Design review of an antibody Fv against a glutaredoxin family protein

The target is a glutaredoxin family protein from Chloroflexota: MKPVEIYTKEGCPYTRGLKRKLEHDGLSYVTYDVLEDPTQMQEMLALNGQRREVPTIVWPGKGVKVGFHGT

The starting Fv, numbered sequentially along each chain, is: VH: QVQLVQSGAEVKETGESLNISCKVSGNNSTASWISWVRQMPGNGLEWMGRIVPGVSLTNYRPSFQGHVTISADKSTSTAYLQWRSLKASDTAMYYCAREGKTIAKDGGVSYYFDIWGQGTMVTVSS VL: EIVMTQSPLTLPVTPGAPASISCRSSQSVVSGNGKPVLDWYLQKPGQSPQLLIYLTSNRASGVPDRFSGSGSGTDFTLKISRVEAEDVGVYYCMQSANDNDFGQGTRLEIK

Modelled complex:
Amino acid sequence: MKPVEIYTKEGCPYTRGLKRKLEHDGLSYVTYDVLEDPTQMQEMLALNGQRREVPTIVWPGKGVKVGFHGT
Amino acid sequence: QVQLVQSGAEVKETGESLNISCKVSGNNSTASWISWVRQMPGNGLEWMGRIVPGVSLTNYRPSFQGHVTISADKSTSTAYLQWRSLKASDTAMYYCAREGKTIAKDGGVSYYFDIWGQGTMVTVSS
Amino acid sequence: EIVMTQSPLTLPVTPGAPASISCRSSQSVVSGNGKPVLDWYLQKPGQSPQLLIYLTSNRASGVPDRFSGSGSGTDFTLKISRVEAEDVGVYYCMQSANDNDFGQGTRLEIK
Repeated sequence: MKPVEIYTKEGCPYTRGLKRKLEHDGLSYVTYDVLEDPTQMQEMLALNGQRREVPTIVWPGKGVKVGFHGT
Repeated sequence: QVQLVQSGAEVKETGESLNISCKVSGNNSTASWISWVRQMPGNGLEWMGRIVPGVSLTNYRPSFQGHVTISADKSTSTAYLQWRSLKASDTAMYYCAREGKTIAKDGGVSYYFDIWGQGTMVTVSS
Repeated sequence: EIVMTQSPLTLPVTPGAPASISCRSSQSVVSGNGKPVLDWYLQKPGQSPQLLIYLTSNRASGVPDRFSGSGSGTDFTLKISRVEAEDVGVYYCMQSANDNDFGQGTRLEIK
């Protein structure tokens, strides 16, 4: 099964909550730090319509979602 | 332009170890996913497994789990396929392929092998 | 693991004639957004496989428009409107909705 891909940054509180949910659901995931790697920033922007917003989440078999909102 | 360049052909004996490589050159993403595909003589393609570099996440087809090791070196943009002890049945052509990602026009996210290596022929004699 | 079954396994075609290759999956290859994740690859003699069609019907860059893909659910088809000598090779369908499974291949031959 392909992992959930999380475009994020160091210290993102929404990413911590997302990881906990994924681990509870038994789903694999990978994170990309878009501030450390410009290539990953460009990939995120292509996927989410040029928005500089983290987390941007690629759900295997579902699509791209922007944000993991509690606010 | 991105290319996948594989190590050269190998002629080995049963019981020997082997490590073959797949180097990603050109414009590359450190997040590129690399898969290995086996083609036994006269047969079709078999997906063996993939690696997601940077986090060392590997996924294997169950029939290959424990029989080969897939690894990567992020600093050299190179993926590896490794055997600890070769069998005659390991005689095959081995391809690496990059797993590309795109958003389809209608909103789906698609993964497919968009770039392939040239293949590494491995011949294992008993 | 999804079993992908292609037919025919060998397809002799007169030059200029149309060709059609079938691929059936043992279970749905539809993603969560309802789109089939079914690709086609061509392996020409002595070459590496190359992407031909992705997401059922999208031609990869550089693929002539005589190639088209269609299908839904578990039944998929690759069509070549006019076969040319350069089309000789083995065609593989592959599902990527749940890891990756190739069909057994269809060898296209000029007769």

The structures and binding effects described here may be plausible, but all are predicted and none is measured.

The first step makes the change light S31Y in the starting design, and predicted affinity holds level. Serine in CDR-L1 rests against target Gly61, and tyrosine does the same, finding no new partner for its ring. Light Asn33 loses its backbone hydrogen bond to that glycine. The starting design remains the current lead.

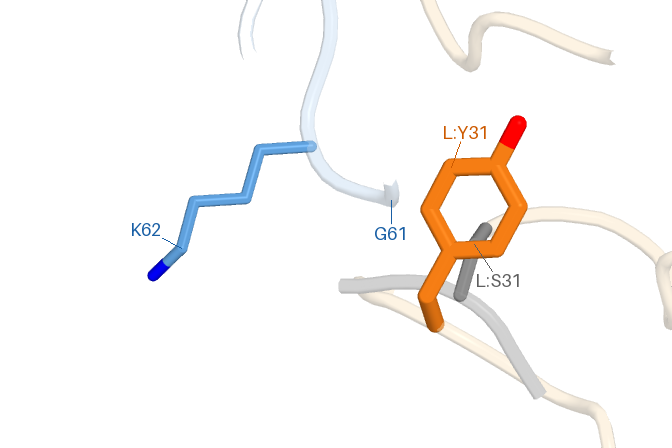
Light S31Y near target Gly61 and Lys62, with the old side chain gray, the new one orange and target residues blue. In every panel, a dashed line is a polar contact in that particular model; only those that persist from model to model count as bonds in the text.

Light N98T, in CDR-L3, has a neutral predicted effect. Asparagine only grazes target Met1, and threonine grazes Met1 and Lys2, so neither seems to contribute much. The backbone bond from light Asn33 to target Gly61 disappears here too, and the change is not kept.

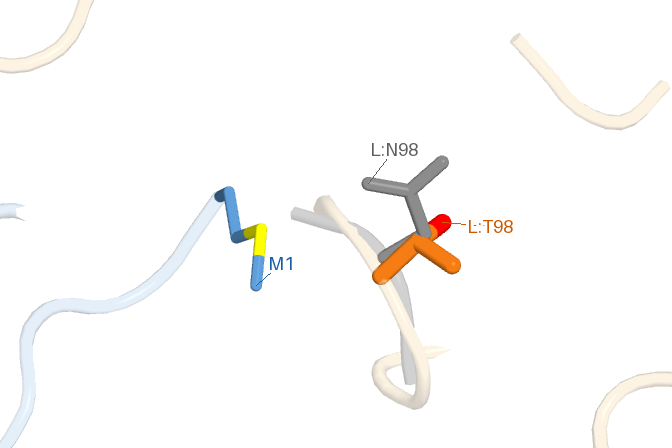
Light N98T beside target Met1.

Heavy S29N and light D99T together come out even with the current lead in the prediction. Heavy position 29 trades faint contact with target Thr39 and Glu43 for equally faint contact with Asp37. Light Asp99 hydrogen bonds to the backbone of target Met1, whereas threonine finds no lasting partner. Neither change is carried forward.

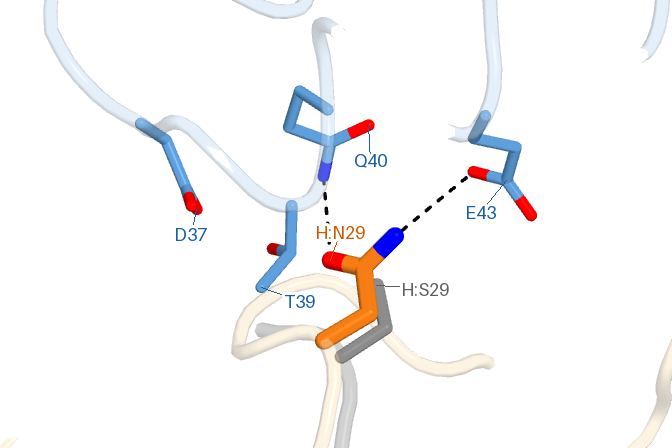
Heavy S29N with target Asp37, Thr39, Gln40 and Glu43.

With heavy W33N, predicted affinity falls sharply. This CDR-H1 tryptophan lies across target Lys2, Pro3 and Glu5 and hydrogen bonds to Tyr32. The variant cannot be placed reliably on the target, so its contacts are unknown, but a small amide probably cannot cover the surface that the indole ring does. Tryptophan stays.

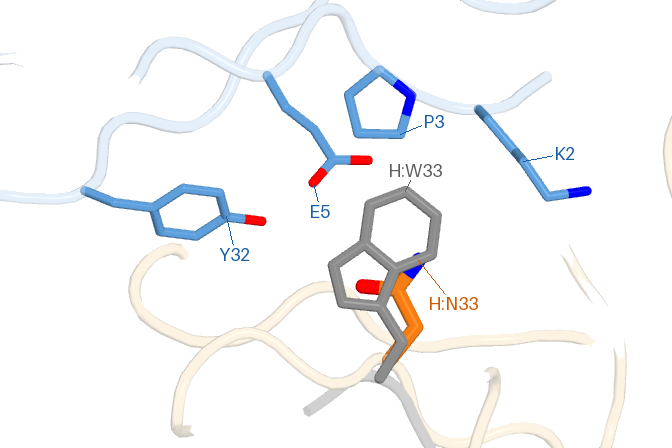
Heavy W33N among target Lys2, Pro3, Glu5 and Tyr32.

The next step pairs heavy V55H with light N98W, and the modelled interface is no better or worse. Histidine keeps valine's contact with target Val30 and adds a hydrogen bond to the backbone of Thr31. Tryptophan, despite its size, only brushes target Met1 and Lys2. The extra bond brings no net gain, and the pair is dropped.

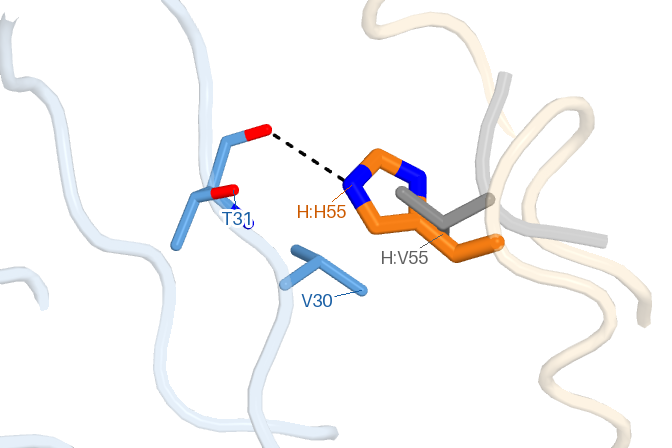
Heavy V55H beside target Val30 and Thr31.

Light D99I leaves predicted affinity about where it is. Isoleucine gives up aspartate's hydrogen bond to target Met1 and makes no stable contact. Elsewhere, heavy Val52 gains contact with target Tyr32 and heavy Lys101 with target Leu47, while heavy Ile103 leaves target Val64. The current lead is unchanged.

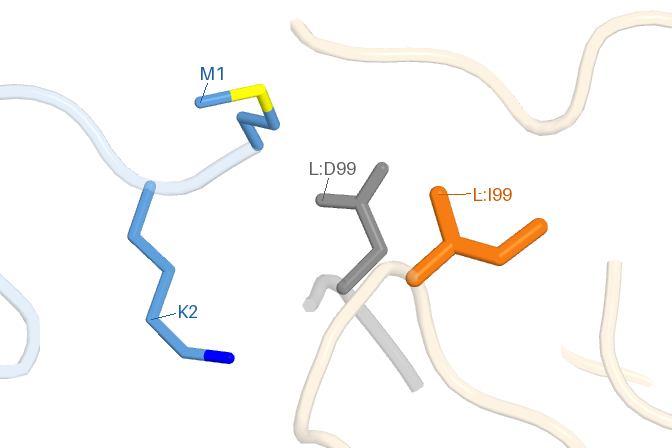
Light D99I near target Met1 and Lys2.

Heavy W33D with light S31N comes out far behind in the prediction and is discarded. No dependable pose shows what becomes of the tryptophan's contacts, or of serine's contact with target Gly61. Aspartate would remove the ring and put a negative charge near target Glu5. Given W33N, the heavy change is the likelier cause, although this step does not separate the two.

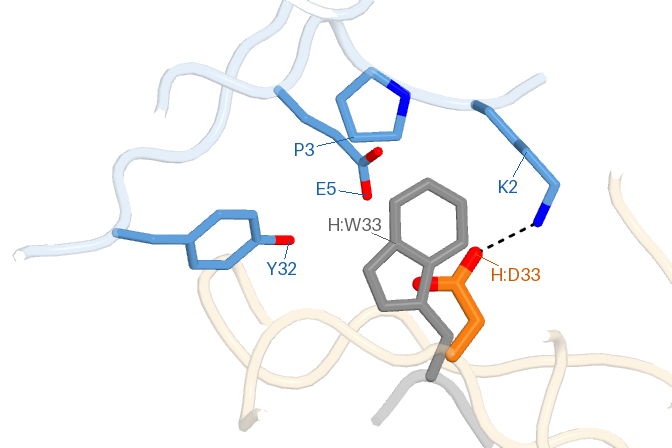
Heavy W33D with target Lys2, Pro3, Glu5 and Tyr32.

On making heavy V52F, the modelled interface deteriorates. Valine in CDR-H2 sits against target Val30, a small hydrophobic contact on a strand. The variant's placement is uncertain, so it is only an inference that the ring is too bulky for this space. Valine is retained.

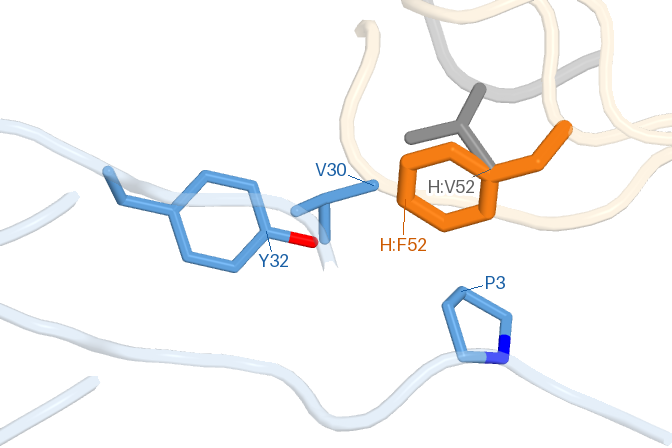
Heavy V52F near target Pro3, Val30 and Tyr32.

Heavy Y111R, in CDR-H3, ties with the current lead in the prediction. Tyrosine lies against target Lys2 and hydrogen bonds to Glu5, while arginine forms a salt bridge with Glu5. Heavy Glu99, however, loses its salt bridge to target Lys2, and heavy Lys101 and Ile103 lose packing against target Glu5 and Val64 respectively. Gain and losses may cancel, and the change is not adopted.

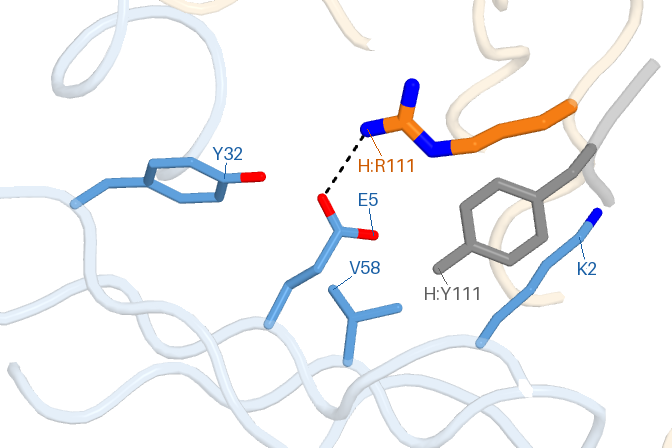
Heavy Y111R among target Lys2, Glu5, Tyr32 and Val58.

For light S31E with light N33Y, the predicted effect is neutral. Glutamate keeps serine's contact with target Gly61 and adds a hydrogen bond to its backbone. Tyrosine loses asparagine's backbone bond to that glycine and only skims target Lys62. One bond in effect replaces another, and neither change is kept.

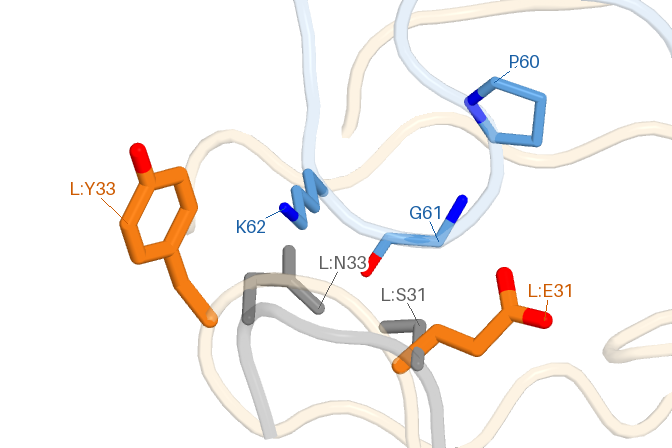
Light S31E and N33Y by target Pro60, Gly61 and Lys62.

Predicted affinity stays steady with heavy A31M. Alanine touches target Tyr32, but the longer methionine settles on nothing. Heavy Ser29 gains a hydrogen bond to target Asp37, and light Asn33 loses its backbone bond to target Gly61. The alanine contact appears dispensable, though the current lead stands.

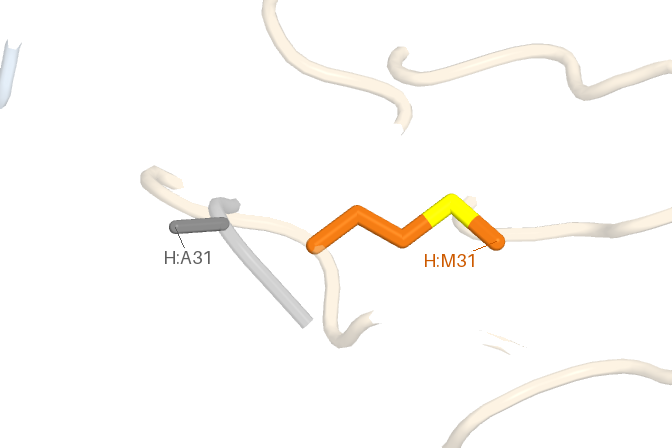
Heavy A31M, with the old binder laid onto the new pose and no target residue close enough to draw.

Light S31T comes out level in the prediction and is set aside. Threonine meets target Gly61 as serine does, and the backbone bond from light Asn33 is lost once more. Its repeated loss without evident cost suggests that this bond carries little of the interface.

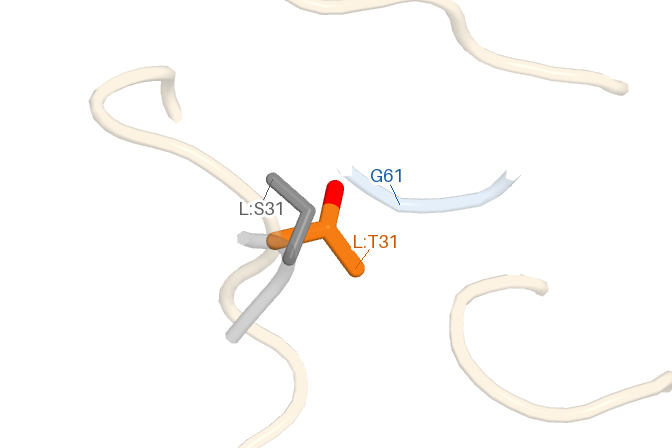
Light S31T beside target Gly61.

The predicted effect of heavy Y111G is negative, so tyrosine remains. Glycine removes the side chain that meets target Lys2 and Glu5, and no trustworthy pose results. Since arginine is tolerated, the position probably needs a long side chain able to bond to target Glu5, aromatic or not. Glycine may also loosen the loop.

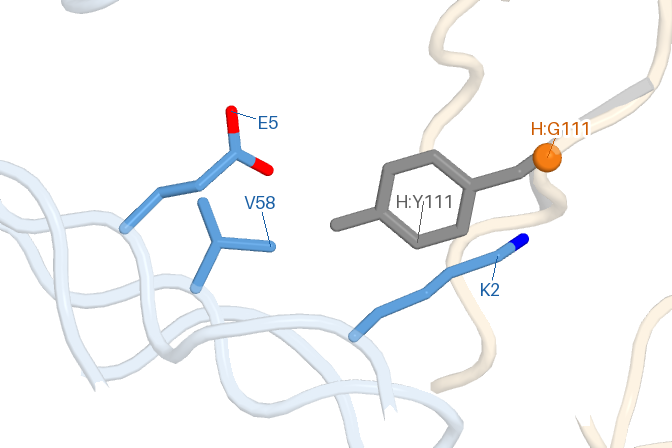
Heavy Y111G with target Lys2, Glu5 and Val58.

Light D99T, now alone, makes no appreciable difference to predicted affinity. Aspartate's hydrogen bond to target Met1 gives way to a glancing touch, while heavy Lys101 gains contact with target Leu47. As with isoleucine, the bond seems expendable. The starting design is still the current lead.

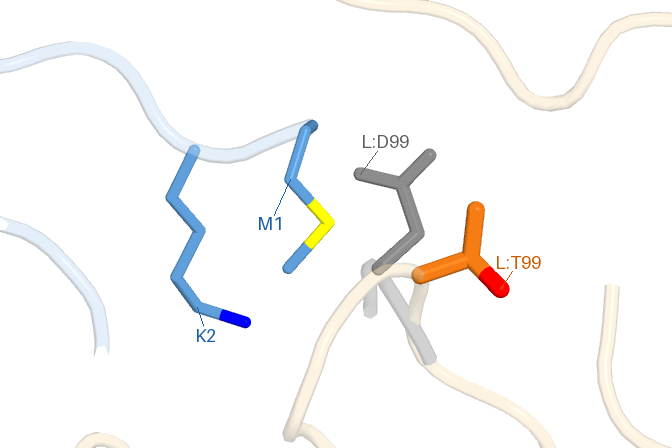
Light D99T next to target Met1 and Lys2.

With heavy G108T, predicted affinity rises. Glycine has no stable target contact, and threonine only brushes target Gly61 and Lys62, so direct contact explains little. Its neighbour heavy Val109, however, gains backbone-to-backbone hydrogen bonds with both residues. Heavy Lys101 also reaches target Leu47, while light Asn33 loses its bond to target Gly61. A branched residue replacing flexible glycine may hold CDR-H3 in an extended shape suited to backbone pairing. This variant becomes the current lead.

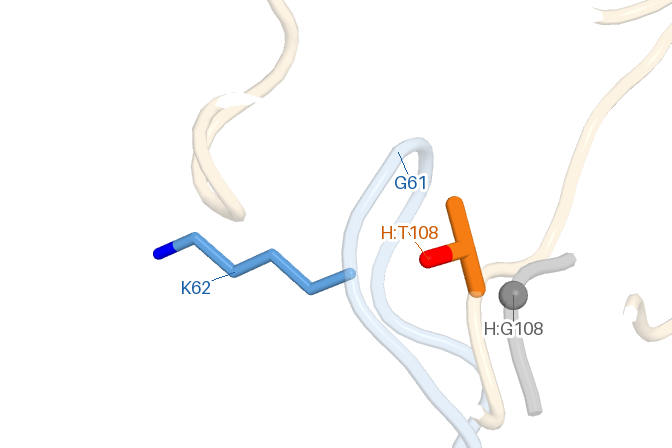
Heavy G108T near target Gly61 and Lys62.

Heavy K101R, made on that lead, comes out ahead in the prediction. Arginine preserves lysine's salt bridge to target Glu5, hydrogen bond to Tyr7 and packing against Glu5 and Leu47, and also reaches Val58. Its longer side chain and flat charged tip plausibly suit this mixed polar and hydrophobic patch. Light Asp99 now rests against target Met1 and light Asn100 hydrogen bonds to target Lys2, while heavy Arg50 and Ile103 lose packing against target Lys2 and Leu47 respectively. The change is carried forward.

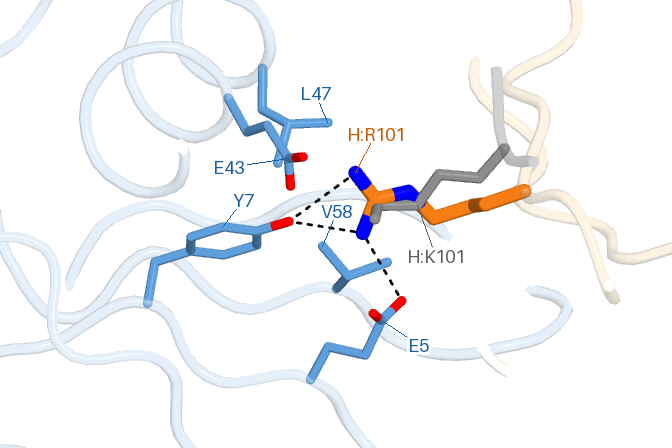
Heavy K101R among target Glu5, Tyr7, Glu43, Leu47 and Val58.

When heavy G54A and heavy L57F are added together, the modelled interface improves. Alanine meets target Tyr32 where glycine has no lasting contact, and phenylalanine covers target Pro3 and Val30 as leucine does. Heavy Val52 shifts from target Val30 to Tyr32, heavy Trp33 gains a hydrogen bond to target Glu5, and the backbone of light Asp99 gains one to target Lys2. CDR-H2 may now fit this hydrophobic surface more closely, but neither change can be credited alone. Both are kept.

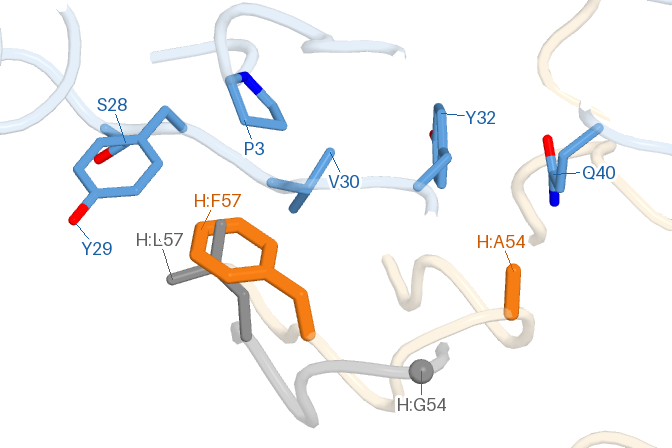
Heavy G54A and L57F with target Pro3, Ser28, Tyr29, Val30, Tyr32 and Gln40.

The best design overall carries heavy G54A, L57F, K101R and G108T, with the light chain unchanged. It comes out far ahead of the start in the prediction, with moderate confidence in its modelled interface.

Its sequence is: VH: QVQLVQSGAEVKETGESLNISCKVSGNNSTASWISWVRQMPGNGLEWMGRIVPAVSFTNYRPSFQGHVTISADKSTSTAYLQWRSLKASDTAMYYCAREGRTIAKDGTVSYYFDIWGQGTMVTVSS VL: EIVMTQSPLTLPVTPGAPASISCRSSQSVVSGNGKPVLDWYLQKPGQSPQLLIYLTSNRASGVPDRFSGSGSGTDFTLKISRVEAEDVGVYYCMQSANDNDFGQGTRLEIK

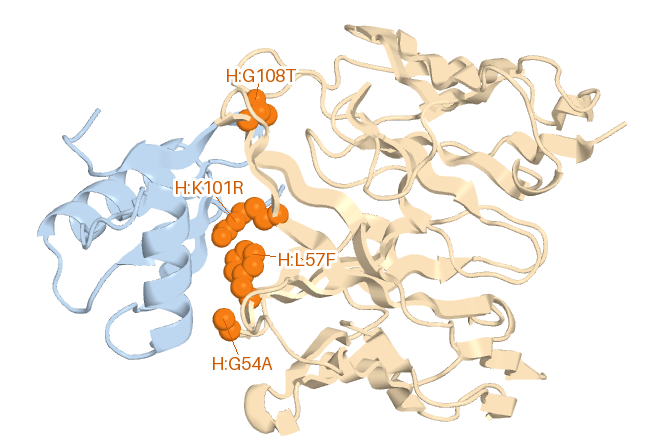
The whole final complex, with the target pale blue, the binder pale orange and side chains that differ from the start as orange spheres.

Against this target, the predictions favor a heavy chain that surrounds target Lys2 and Glu5. That means tryptophan at heavy 33, a long hydrogen bond donor such as tyrosine or arginine at heavy 111, and arginine over lysine at heavy 101, where it also reaches target Tyr7, Leu47 and Val58. Threonine is preferred to glycine at heavy 108, apparently because it helps heavy Val109 pair with the backbone of target Gly61 and Lys62. Over target Pro3, Val30 and Tyr32, the favored surface is hydrophobic, with a compact valine at heavy 52 and the combination of heavy Ala54 and Phe57.

The changes tried at light 31, 33, 98 and 99 and heavy 29, 31 and 55 bring no predicted gain, even when they add a hydrogen bond. What the predictions advise avoiding is a small polar residue at heavy 33, a bulky ring at heavy 52 and removal of the side chain at heavy 111.